# A Nanobody on a Fic Family Protein from Corynebacterium

Target, a Fic family protein (the sequence may be one domain of it): MLRGLPRDEFVSELAEFWGEINVIHPFREGNTRTQTVYFADLTRHAGYNLEPAAFLDAEVRDAFVAARFHSQDTGDNAKLAEVLNRIVR

Starting nanobody, the first working design: QVQLQESGGGLVQAGGSLRLSCTTSGLTFRTAYLSWFRQAPGEEREFVGAIFGNIDNADYADSVKGRFTISRDNAKNTFYLQMNSLKTEDTAVYYCAALEFRLDSNPRYFRYWGQGTQVTVSS

The two are predicted to dock like this:
Amino acid sequence: MLRGLPRDEFVSELAEFWGEINVIHPFREGNTRTQTVYFADLTRHAGYNLEPAAFLDAEVRDAFVAARFHSQDTGDNAKLAEVLNRIVR
Amino acid sequence: QVQLQESGGGLVQAGGSLRLSCTTSGLTFRTAYLSWFRQAPGEEREFVGAIFGNIDNADYADSVKGRFTISRDNAKNTFYLQMNSLKTEDTAVYYCAALEFRLDSNPRYFRYWGQGTQVTVSS
């Protein structure tokens, strides 16, 4: 089936994929812009929207950075999914 | 079927340059994370750098930053590793790899590897 995923499934899968990229090259705080541009494009292809400007909100940005470190340290992407669930439209 | 094939490896003097190519088939670049790894004898495979399929900016391991550059040509389904100021410690088998997100499959992402190309840097 070539239909897009329901939103909640898409967000969970997006978090898993984003977490896998962070494992390949453990990030430092300066890499968010490049990743957000890529993932915004991917999200649009899936039929949803993730505006890179969402990360200009300091609370969102800080939660996202913490979630990325948590994913890298533990392999658990749940915190990343929580942040993405707040900002994927 | 996704396939990745490296080319451009060889023997080069320290301080010299080489350009590796990774030619791909069956891969959708827009949804891919395109990367280079290397493995020296007796060592674990090490990340060298990566580029997203839709962005020109690349990320690099600290050991190669400033000396290596990754680029891509989406029309040719090919991405490159330009290696400058080569050192003997850059001697390794270099692998290209791709991580591709796919909405129409289960699982939703796949990792693919090339077969590797030898780079030997002599003093």

Residues are numbered sequentially along each chain. The structures and the binding outcomes below are all computed estimates from predicted interfaces; nothing has been measured.

## CDR2 over the Helix Residues Ile21 to Asp41

The first design carries p.Phe52Asn and p.Asn54Ser. Variant p.Phe52Asn with p.Asn54Ser, scored against the target: a predicted loss in affinity. In the starting nanobody, Phe52 packs against the target's Ile21, Thr34, Gln35 and Tyr38, while Asn54 packs on Tyr38 and hydrogen-bonds to Asp41. The model places neither new side chain reliably. Asparagine is smaller and more polar than phenylalanine, so lost hydrophobic packing is a likely cause, though the pair cannot be separated. The working design is unchanged.

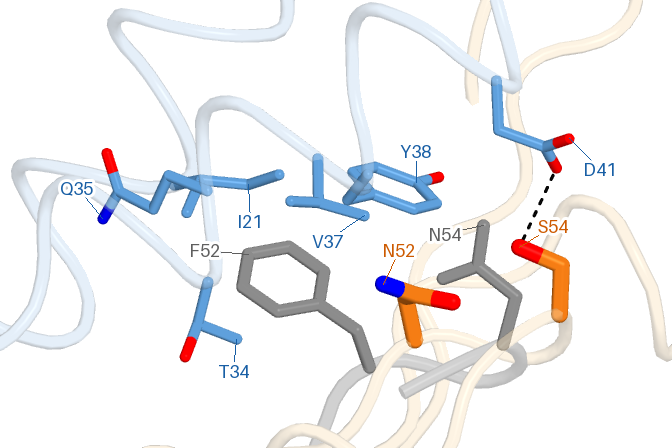
Close-up of p.Phe52Asn and p.Asn54Ser near the target's Ile21, Thr34, Tyr38 and Asp41, with the old side chains gray, the new ones orange and the target's residues blue. Dashes in these pictures mark polar contacts in a single prediction; the text goes by what most predictions agree on, which may be fewer bonds.

## CDR3 against the Glu13 and Phe17 Helix

The next design combines p.Phe101Met and p.Tyr109His. Basically, the pair pushes predicted binding nowhere much. Phe101 packs on the target's Glu13, Phe17 and Leu42; Met101 keeps these and adds Phe10 and Leu14. Tyr109 packs on Glu16, Phe17 and Glu20; His109 gives up packing on Glu20 but hydrogen-bonds to it and to Glu13. Methionine is also large and hydrophobic, which may be why the exchange comes out even. Neither mutation is kept.

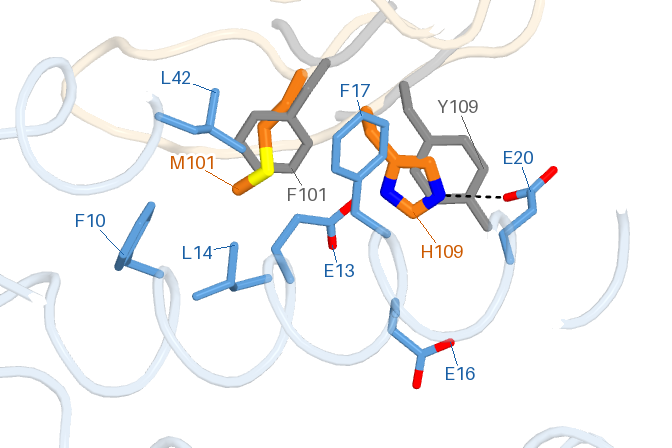
Close-up of p.Phe101Met and p.Tyr109His near the target's Phe10, Glu13, Phe17 and Glu20.

Now p.Asp59Asn in CDR2 joins p.Arg108Phe in CDR3. The predicted binding call for this pair against the target is a loss. Asp59 packs on the target's His25 and Asn31 and hydrogen-bonds to Asn31; Arg108 packs on Leu5 and Glu13. The new side chains have no trustworthy placement. Losing a positive charge beside Glu13 may contribute, but the two mutations are not isolated. The working design stands.

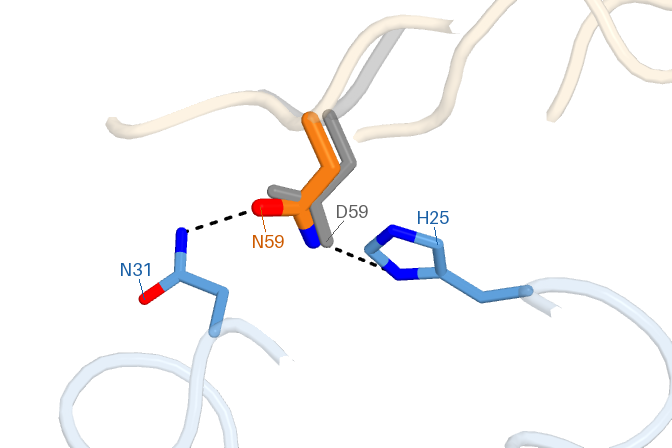
Close-up of p.Asp59Asn near the target's His25 and Asn31.

A single mutation follows, p.Phe101Asn. Variant p.Phe101Asn, scored against the target: a predicted loss in affinity. The phenylalanine it replaces packs on the target's Glu13, Phe17 and Leu42, and the model cannot settle where Asn101 goes. A small polar side chain is probably a poor substitute for an aromatic ring beside Phe17 and Leu42. The mutation is dropped.

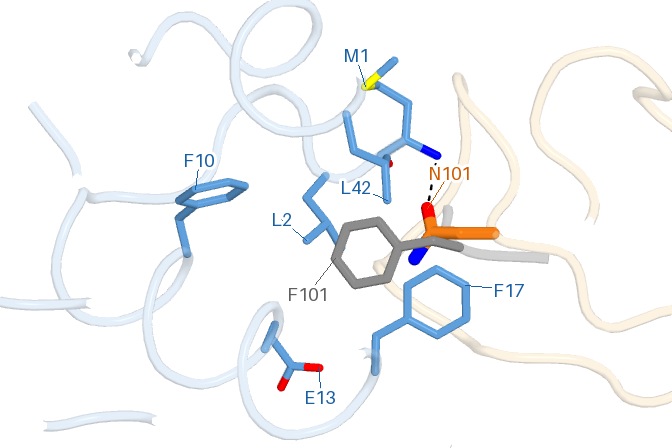
Close-up of p.Phe101Asn near the target's Phe10, Glu13, Phe17 and Leu42.

The next design pairs p.Asn54Gln in CDR2 with p.Leu99Lys in CDR3. Basically, the pair pushes predicted binding sharply downward. Asn54 has its packing on the target's Tyr38 and its hydrogen bond to Asp41; Leu99 packs on Phe17 and Glu20. The new contacts are too uncertain to read. Lysine could in principle attract Glu20, but its charge is probably unwelcome against Phe17. How much each mutation costs is unknown, and neither is carried forward.

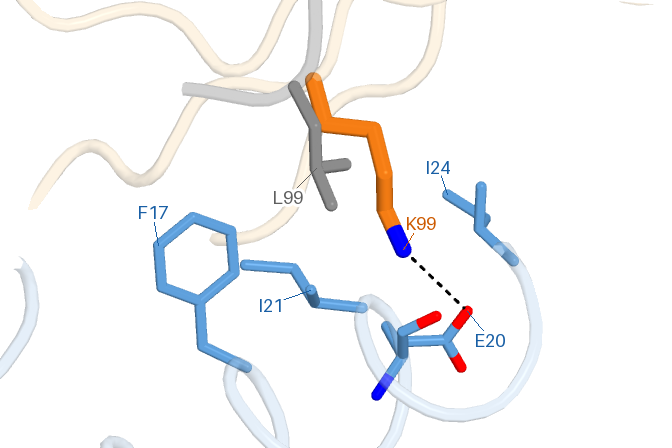
Close-up of p.Leu99Lys near the target's Phe17, Glu20, Ile21 and Ile24.

With p.Leu99Ser, position 99 changes alone. The predicted binding call for p.Leu99Ser against the target is a large loss. Leucine's packing on the target's Phe17 and Glu20 is at stake, and the serine has no dependable pose. Serine is smaller and polar, so it likely cannot replace that hydrophobic contact. Leu99 stays.

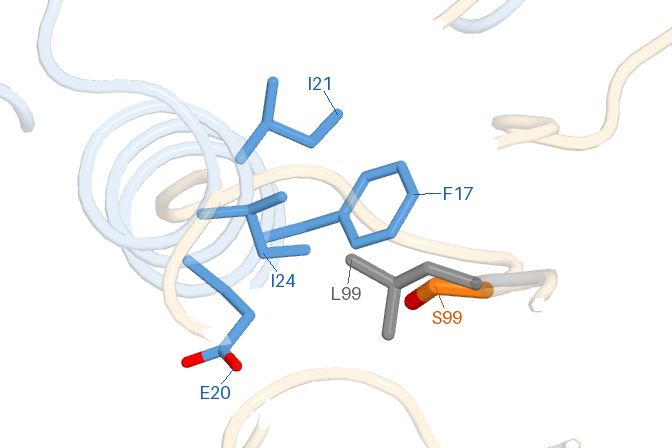
Close-up of p.Leu99Ser, with the variant laid onto the earlier design's pose, near the target's Phe17, Glu20, Ile21 and Ile24.

At the far end of the loop comes p.Arg111Leu. Variant p.Arg111Leu, scored against the target: roughly no change in predicted affinity. Arg111 forms a salt bridge with the target's Glu20; Leu111 makes only marginal contact with Ile24. Elsewhere, the binder's Leu99 gains packing on Ile21 while Phe47 loses Ile24. The salt bridge apparently contributes little net binding in the model. The arginine remains.

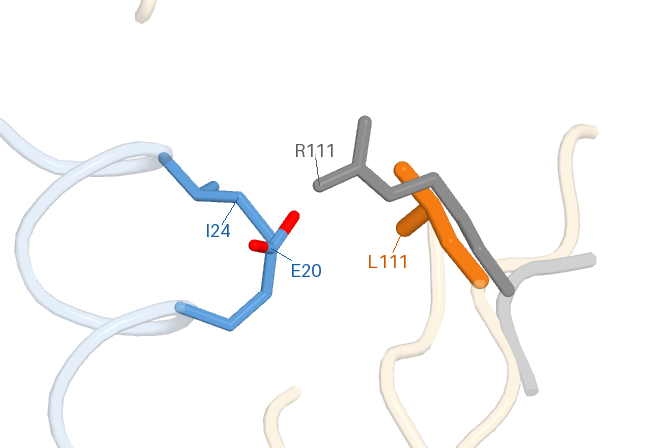
Close-up of p.Arg111Leu near the target's Glu20 and Ile24.

Position 101 returns with p.Phe101Arg. Basically, p.Phe101Arg pushes predicted binding far downward. The lost phenylalanine packs on the target's Glu13, Phe17 and Leu42; the arginine's own contacts cannot be read with confidence. A positive charge might suit Glu13, but it is probably costly beside the hydrophobic Phe17 and Leu42. Phe101 is retained.

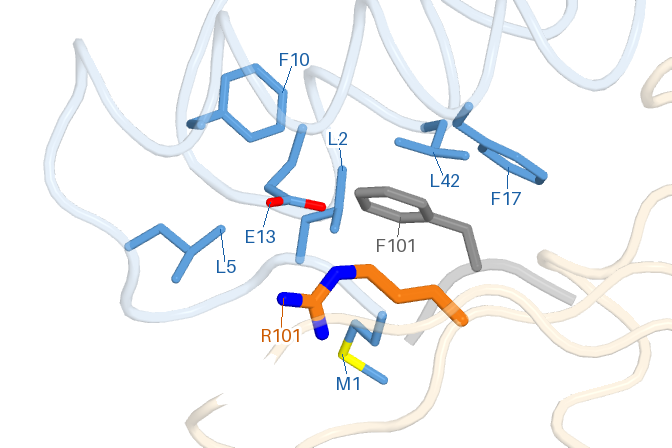
Close-up of p.Phe101Arg near the target's Leu5, Glu13, Phe17 and Leu42.

The next design holds p.Asp59Pro and p.Phe101Ile. The predicted binding call for the pair against the target is a large loss. Asp59 gives up its contacts with the target's His25 and Asn31, and Phe101 its packing on Glu13, Phe17 and Leu42; neither replacement is placed reliably. Isoleucine is hydrophobic but smaller than phenylalanine and has no ring, which may matter here. The shares of the two mutations remain unknown, and the working design is unchanged.

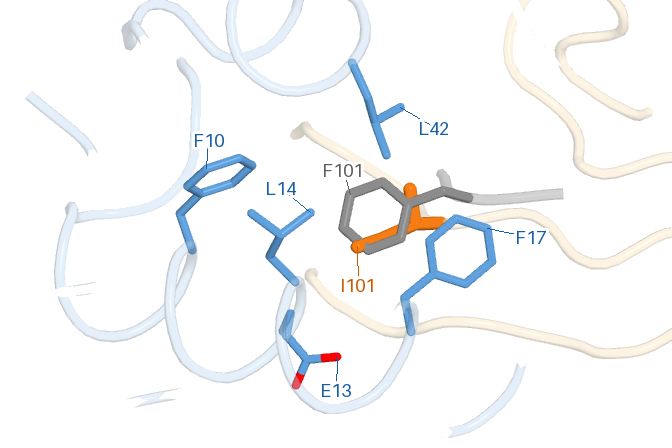
Close-up of p.Phe101Ile near the target's Glu13, Leu14, Phe17 and Leu42.

## CDR1 and the Tip of CDR3

Here p.Thr31His in CDR1 meets p.Pro107Tyr in CDR3. Variant p.Thr31His with p.Pro107Tyr, scored against the target: a predicted gain in affinity. His31 keeps the backbone hydrogen bond to the target's Tyr38 and the packing on Leu42, and adds His45. Pro107 has no steady target contact, whereas Tyr107 packs on Leu5, Phe10 and Glu13. The larger aromatic side chain plausibly helps by covering more surface, but the credit cannot be divided. Both mutations enter the working design.

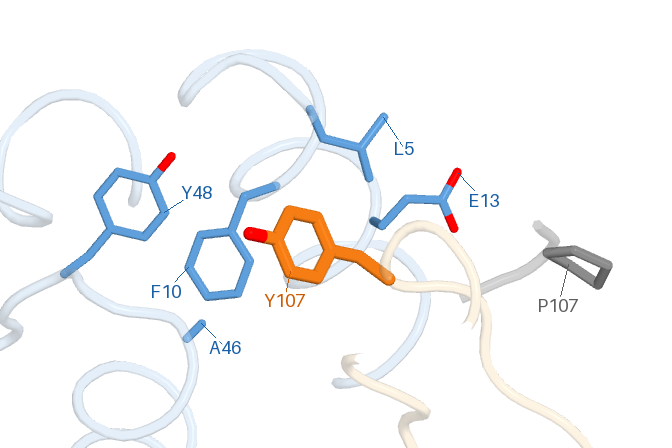
Close-up of p.Pro107Tyr, with the old binder laid onto the new pose, near the target's Leu5, Phe10, Glu13 and Ala46.

On this background, p.Tyr33Ile is combined with p.Phe101Trp. Basically, the pair pushes predicted binding far downward. Tyr33 packs on the target's Ile21 and Ile24; Ile33 trades Ile24 for Tyr38. Trp101 keeps Phe10, Leu14, Phe17 and Leu42 and gains Phe39, but loses Glu13. Around them, His31 loses His45 and Phe52 loses Ile21. Tryptophan's extra bulk may disturb the fit, though the contacts alone do not explain so large a drop. Neither mutation is kept.

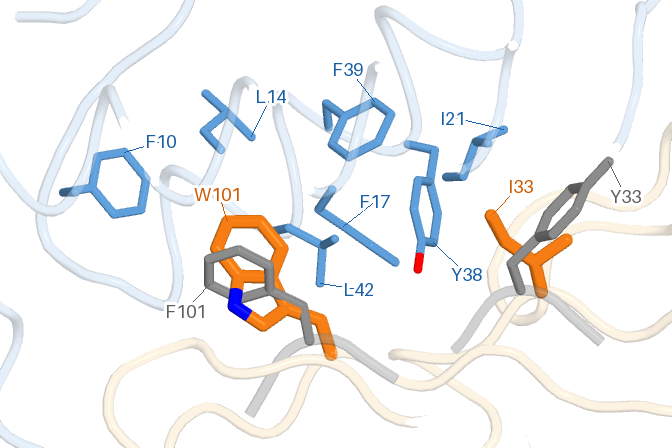
Close-up of p.Phe101Trp and p.Tyr33Ile near the target's Phe17, Ile21, Tyr38 and Phe39.

## CDR2 beside His25, and Tyr109 in CDR3

Two CDR2 mutations come together, p.Asn57Arg and p.Asp59Glu. The predicted binding call for the pair against the target is no real change. Asn57 only grazes the target's Thr34, and Arg57 does little more, grazing Thr34 and Gly30. Asp59 packs on His25; Glu59 does too, and adds a hydrogen bond. Glutamate preserves the negative charge, which may be why little shifts. The working design stays as it is.

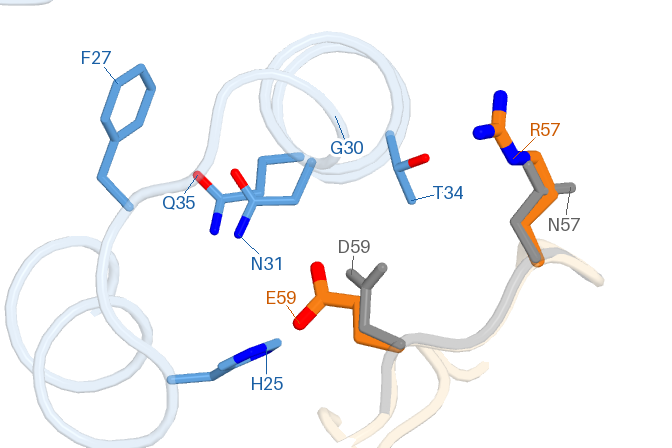
Close-up of p.Asp59Glu and p.Asn57Arg near the target's His25, Gly30 and Thr34.

In CDR3, p.Tyr109Pro is tested alone. Variant p.Tyr109Pro, scored against the target: a large predicted loss in affinity. Tyr109 packs on the target's Glu16, Phe17 and Glu20, and Pro109 keeps only the first two. Nearby, Tyr107 loses Phe10 and Leu103 loses His45, while Leu103 picks up Leu2 and Leu5. Proline is smaller and has no aromatic ring, a probable handicap here. Tyr109 stays.

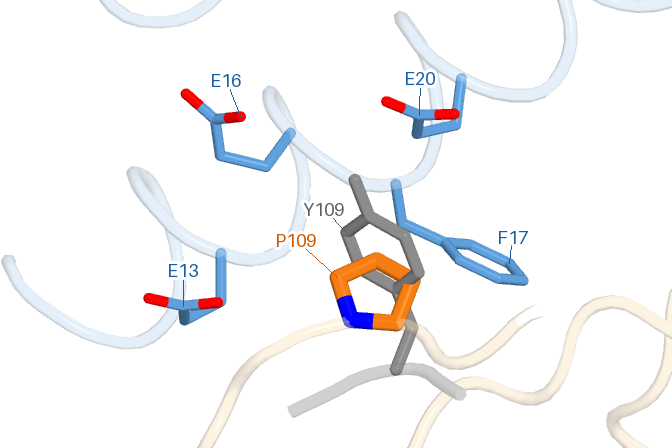
Close-up of p.Tyr109Pro near the target's Glu13, Glu16, Phe17 and Glu20.

Back in CDR2, p.Asp59Ser stands alone. Basically, p.Asp59Ser pushes predicted binding almost nowhere. Asp59 packs on the target's His25, while Ser59 merely brushes His25 and Asn31. Asn106 and Tyr107 also lose their packing on Leu5. The smaller, uncharged serine appears sufficient at this position. The mutation is not adopted from this design.

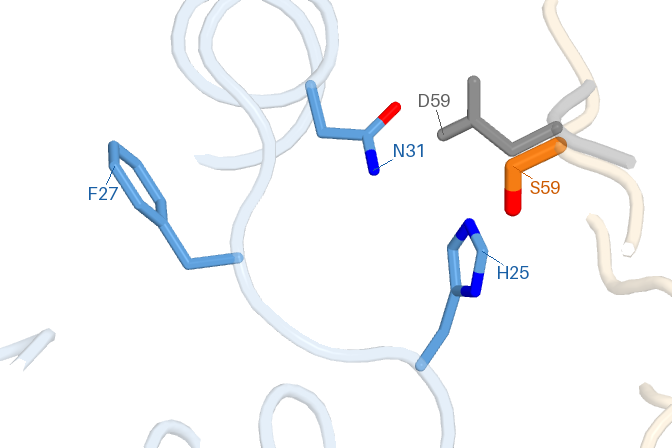
Close-up of p.Asp59Ser near the target's His25, Phe27 and Asn31.

## CDR3 around Leu42 and His45

The same p.Asp59Ser now appears with p.Leu103Tyr. The predicted binding call for the pair against the target is a gain. Leu103 packs on the target's Leu42, His45 and Ala46; Tyr103 keeps all three, and its side chain hydrogen-bonds to the backbone of Leu42. Since p.Asp59Ser alone changed little on the same background, the gain probably comes mostly from tyrosine's added polar contact. Both mutations join the working design.

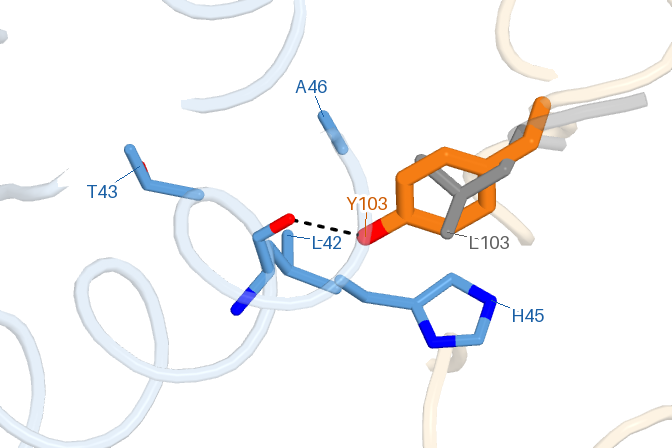
Close-up of p.Leu103Tyr near the target's Leu42, His45 and Ala46.

Next come p.Tyr103Phe and p.Tyr107Ala. Variant p.Tyr103Phe with p.Tyr107Ala, scored against the target: a large predicted loss in affinity. Phe103 keeps the packing on the target's Leu42, His45 and Ala46 but loses the hydrogen bond. Ala107 retains Leu5 and gives up Phe10, Glu13 and Ala46. Alanine's small size probably accounts for the lost packing, but the two costs are not separated. Both tyrosines stay.

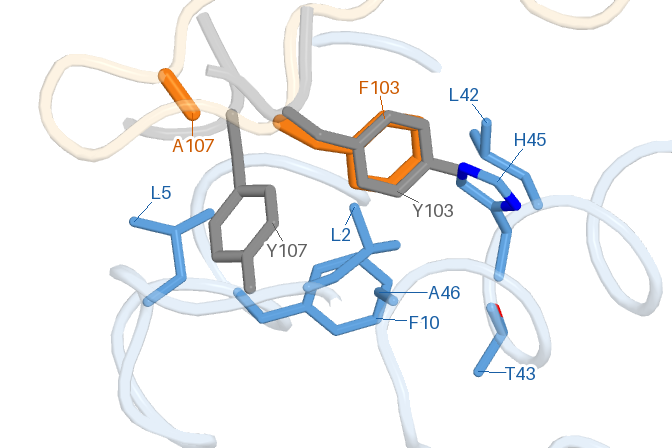
Close-up of p.Tyr103Phe and p.Tyr107Ala near the target's Leu5, Phe10, Leu42 and His45.

Beside Tyr107, the mutation is p.Asn106Gly. Basically, p.Asn106Gly pushes predicted binding upward. Asn106 packs on the target's Leu5, and Gly106 has no steady contact at all. Its neighbors gain instead: Phe101 packs on Glu13, Tyr107 on Glu9, and the backbone of Tyr109 hydrogen-bonds to Glu13. With no side chain to accommodate, the loop may settle better. Gly106 enters the working design.

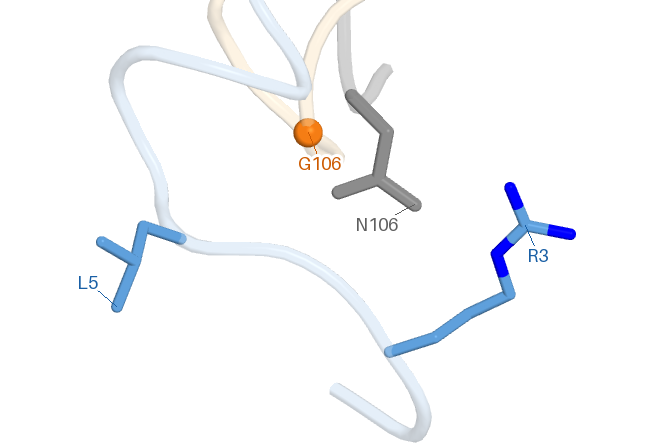
Close-up of p.Asn106Gly near the target's Arg3 and Leu5.

## CDR1 at Tyr38

In CDR1, p.Ala32Phe is introduced. The predicted binding call for p.Ala32Phe against the target is a large loss. The backbone hydrogen bond from position 32 to the target's Tyr38 survives, and His31 gains contacts with Tyr38 and Asp41. However, Ile55 loses Val37, Phe101 loses Leu14, and Tyr103 loses its hydrogen bond to Leu42. Phenylalanine is much larger than alanine and may displace these neighbors. Ala32 stays.

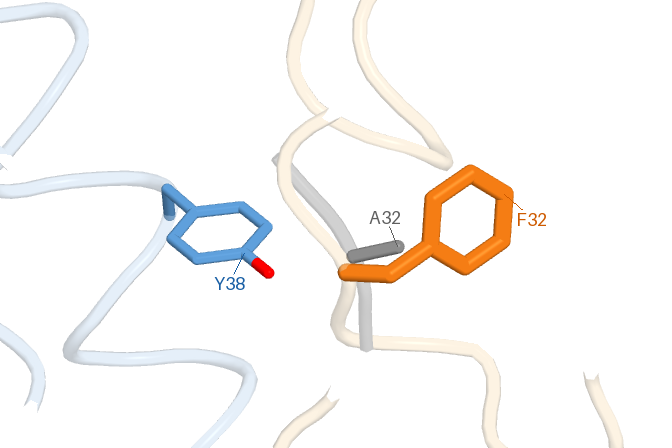
Close-up of p.Ala32Phe near the target's Tyr38.

## The Final Interface

The best design carries p.Thr31His, p.Asp59Ser, p.Leu103Tyr, p.Asn106Gly and p.Pro107Tyr, and its predicted binding is far better than that of the starting nanobody.

Final sequence: QVQLQESGGGLVQAGGSLRLSCTTSGLTFRHAYLSWFRQAPGEEREFVGAIFGNIDNASYADSVKGRFTISRDNAKNTFYLQMNSLKTEDTAVYYCAALEFRYDSGYRYFRYWGQGTQVTVSS

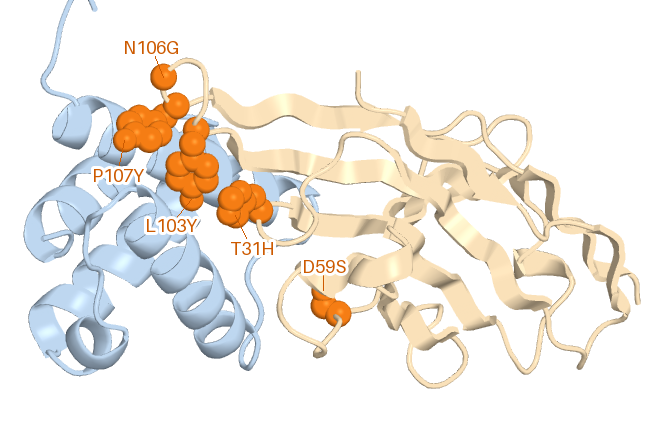
The whole final complex, with the target pale blue, the binder pale orange and the side chains that differ from the start shown as orange spheres.

## What This Target Wants from a Binder

The predictions favor a CDR3 that presents hydrophobic and aromatic side chains to the target's helices. Position 99 needs a hydrophobic residue such as leucine: serine alone is costly, and lysine fares badly in a pair. Position 101 favors phenylalanine. Asparagine and arginine are both unfavorable alone, isoleucine and tryptophan fail in pairs, and methionine holds even alongside p.Tyr109His.

Position 109 seems to want an aromatic ring, since proline is costly while histidine is tolerated in that same pair. Tyrosine suits position 103, where it can pack and hydrogen-bond, and probably position 107, though the evidence there comes only from paired mutations. Position 106 favors glycine, and position 32 should stay small.

In CDR2, keeping Phe52 and Asn54 is the cautious choice, because their replacements were never isolated. Position 59 is more forgiving: serine alone changes little. Charge pairing is no guarantee either, as replacing Arg111 costs almost nothing despite its salt bridge with Glu20. What the predictions most clearly advise against is putting polar or charged side chains where Leu99 and Phe101 meet the target's Phe17, or counting new contacts as proof of better binding.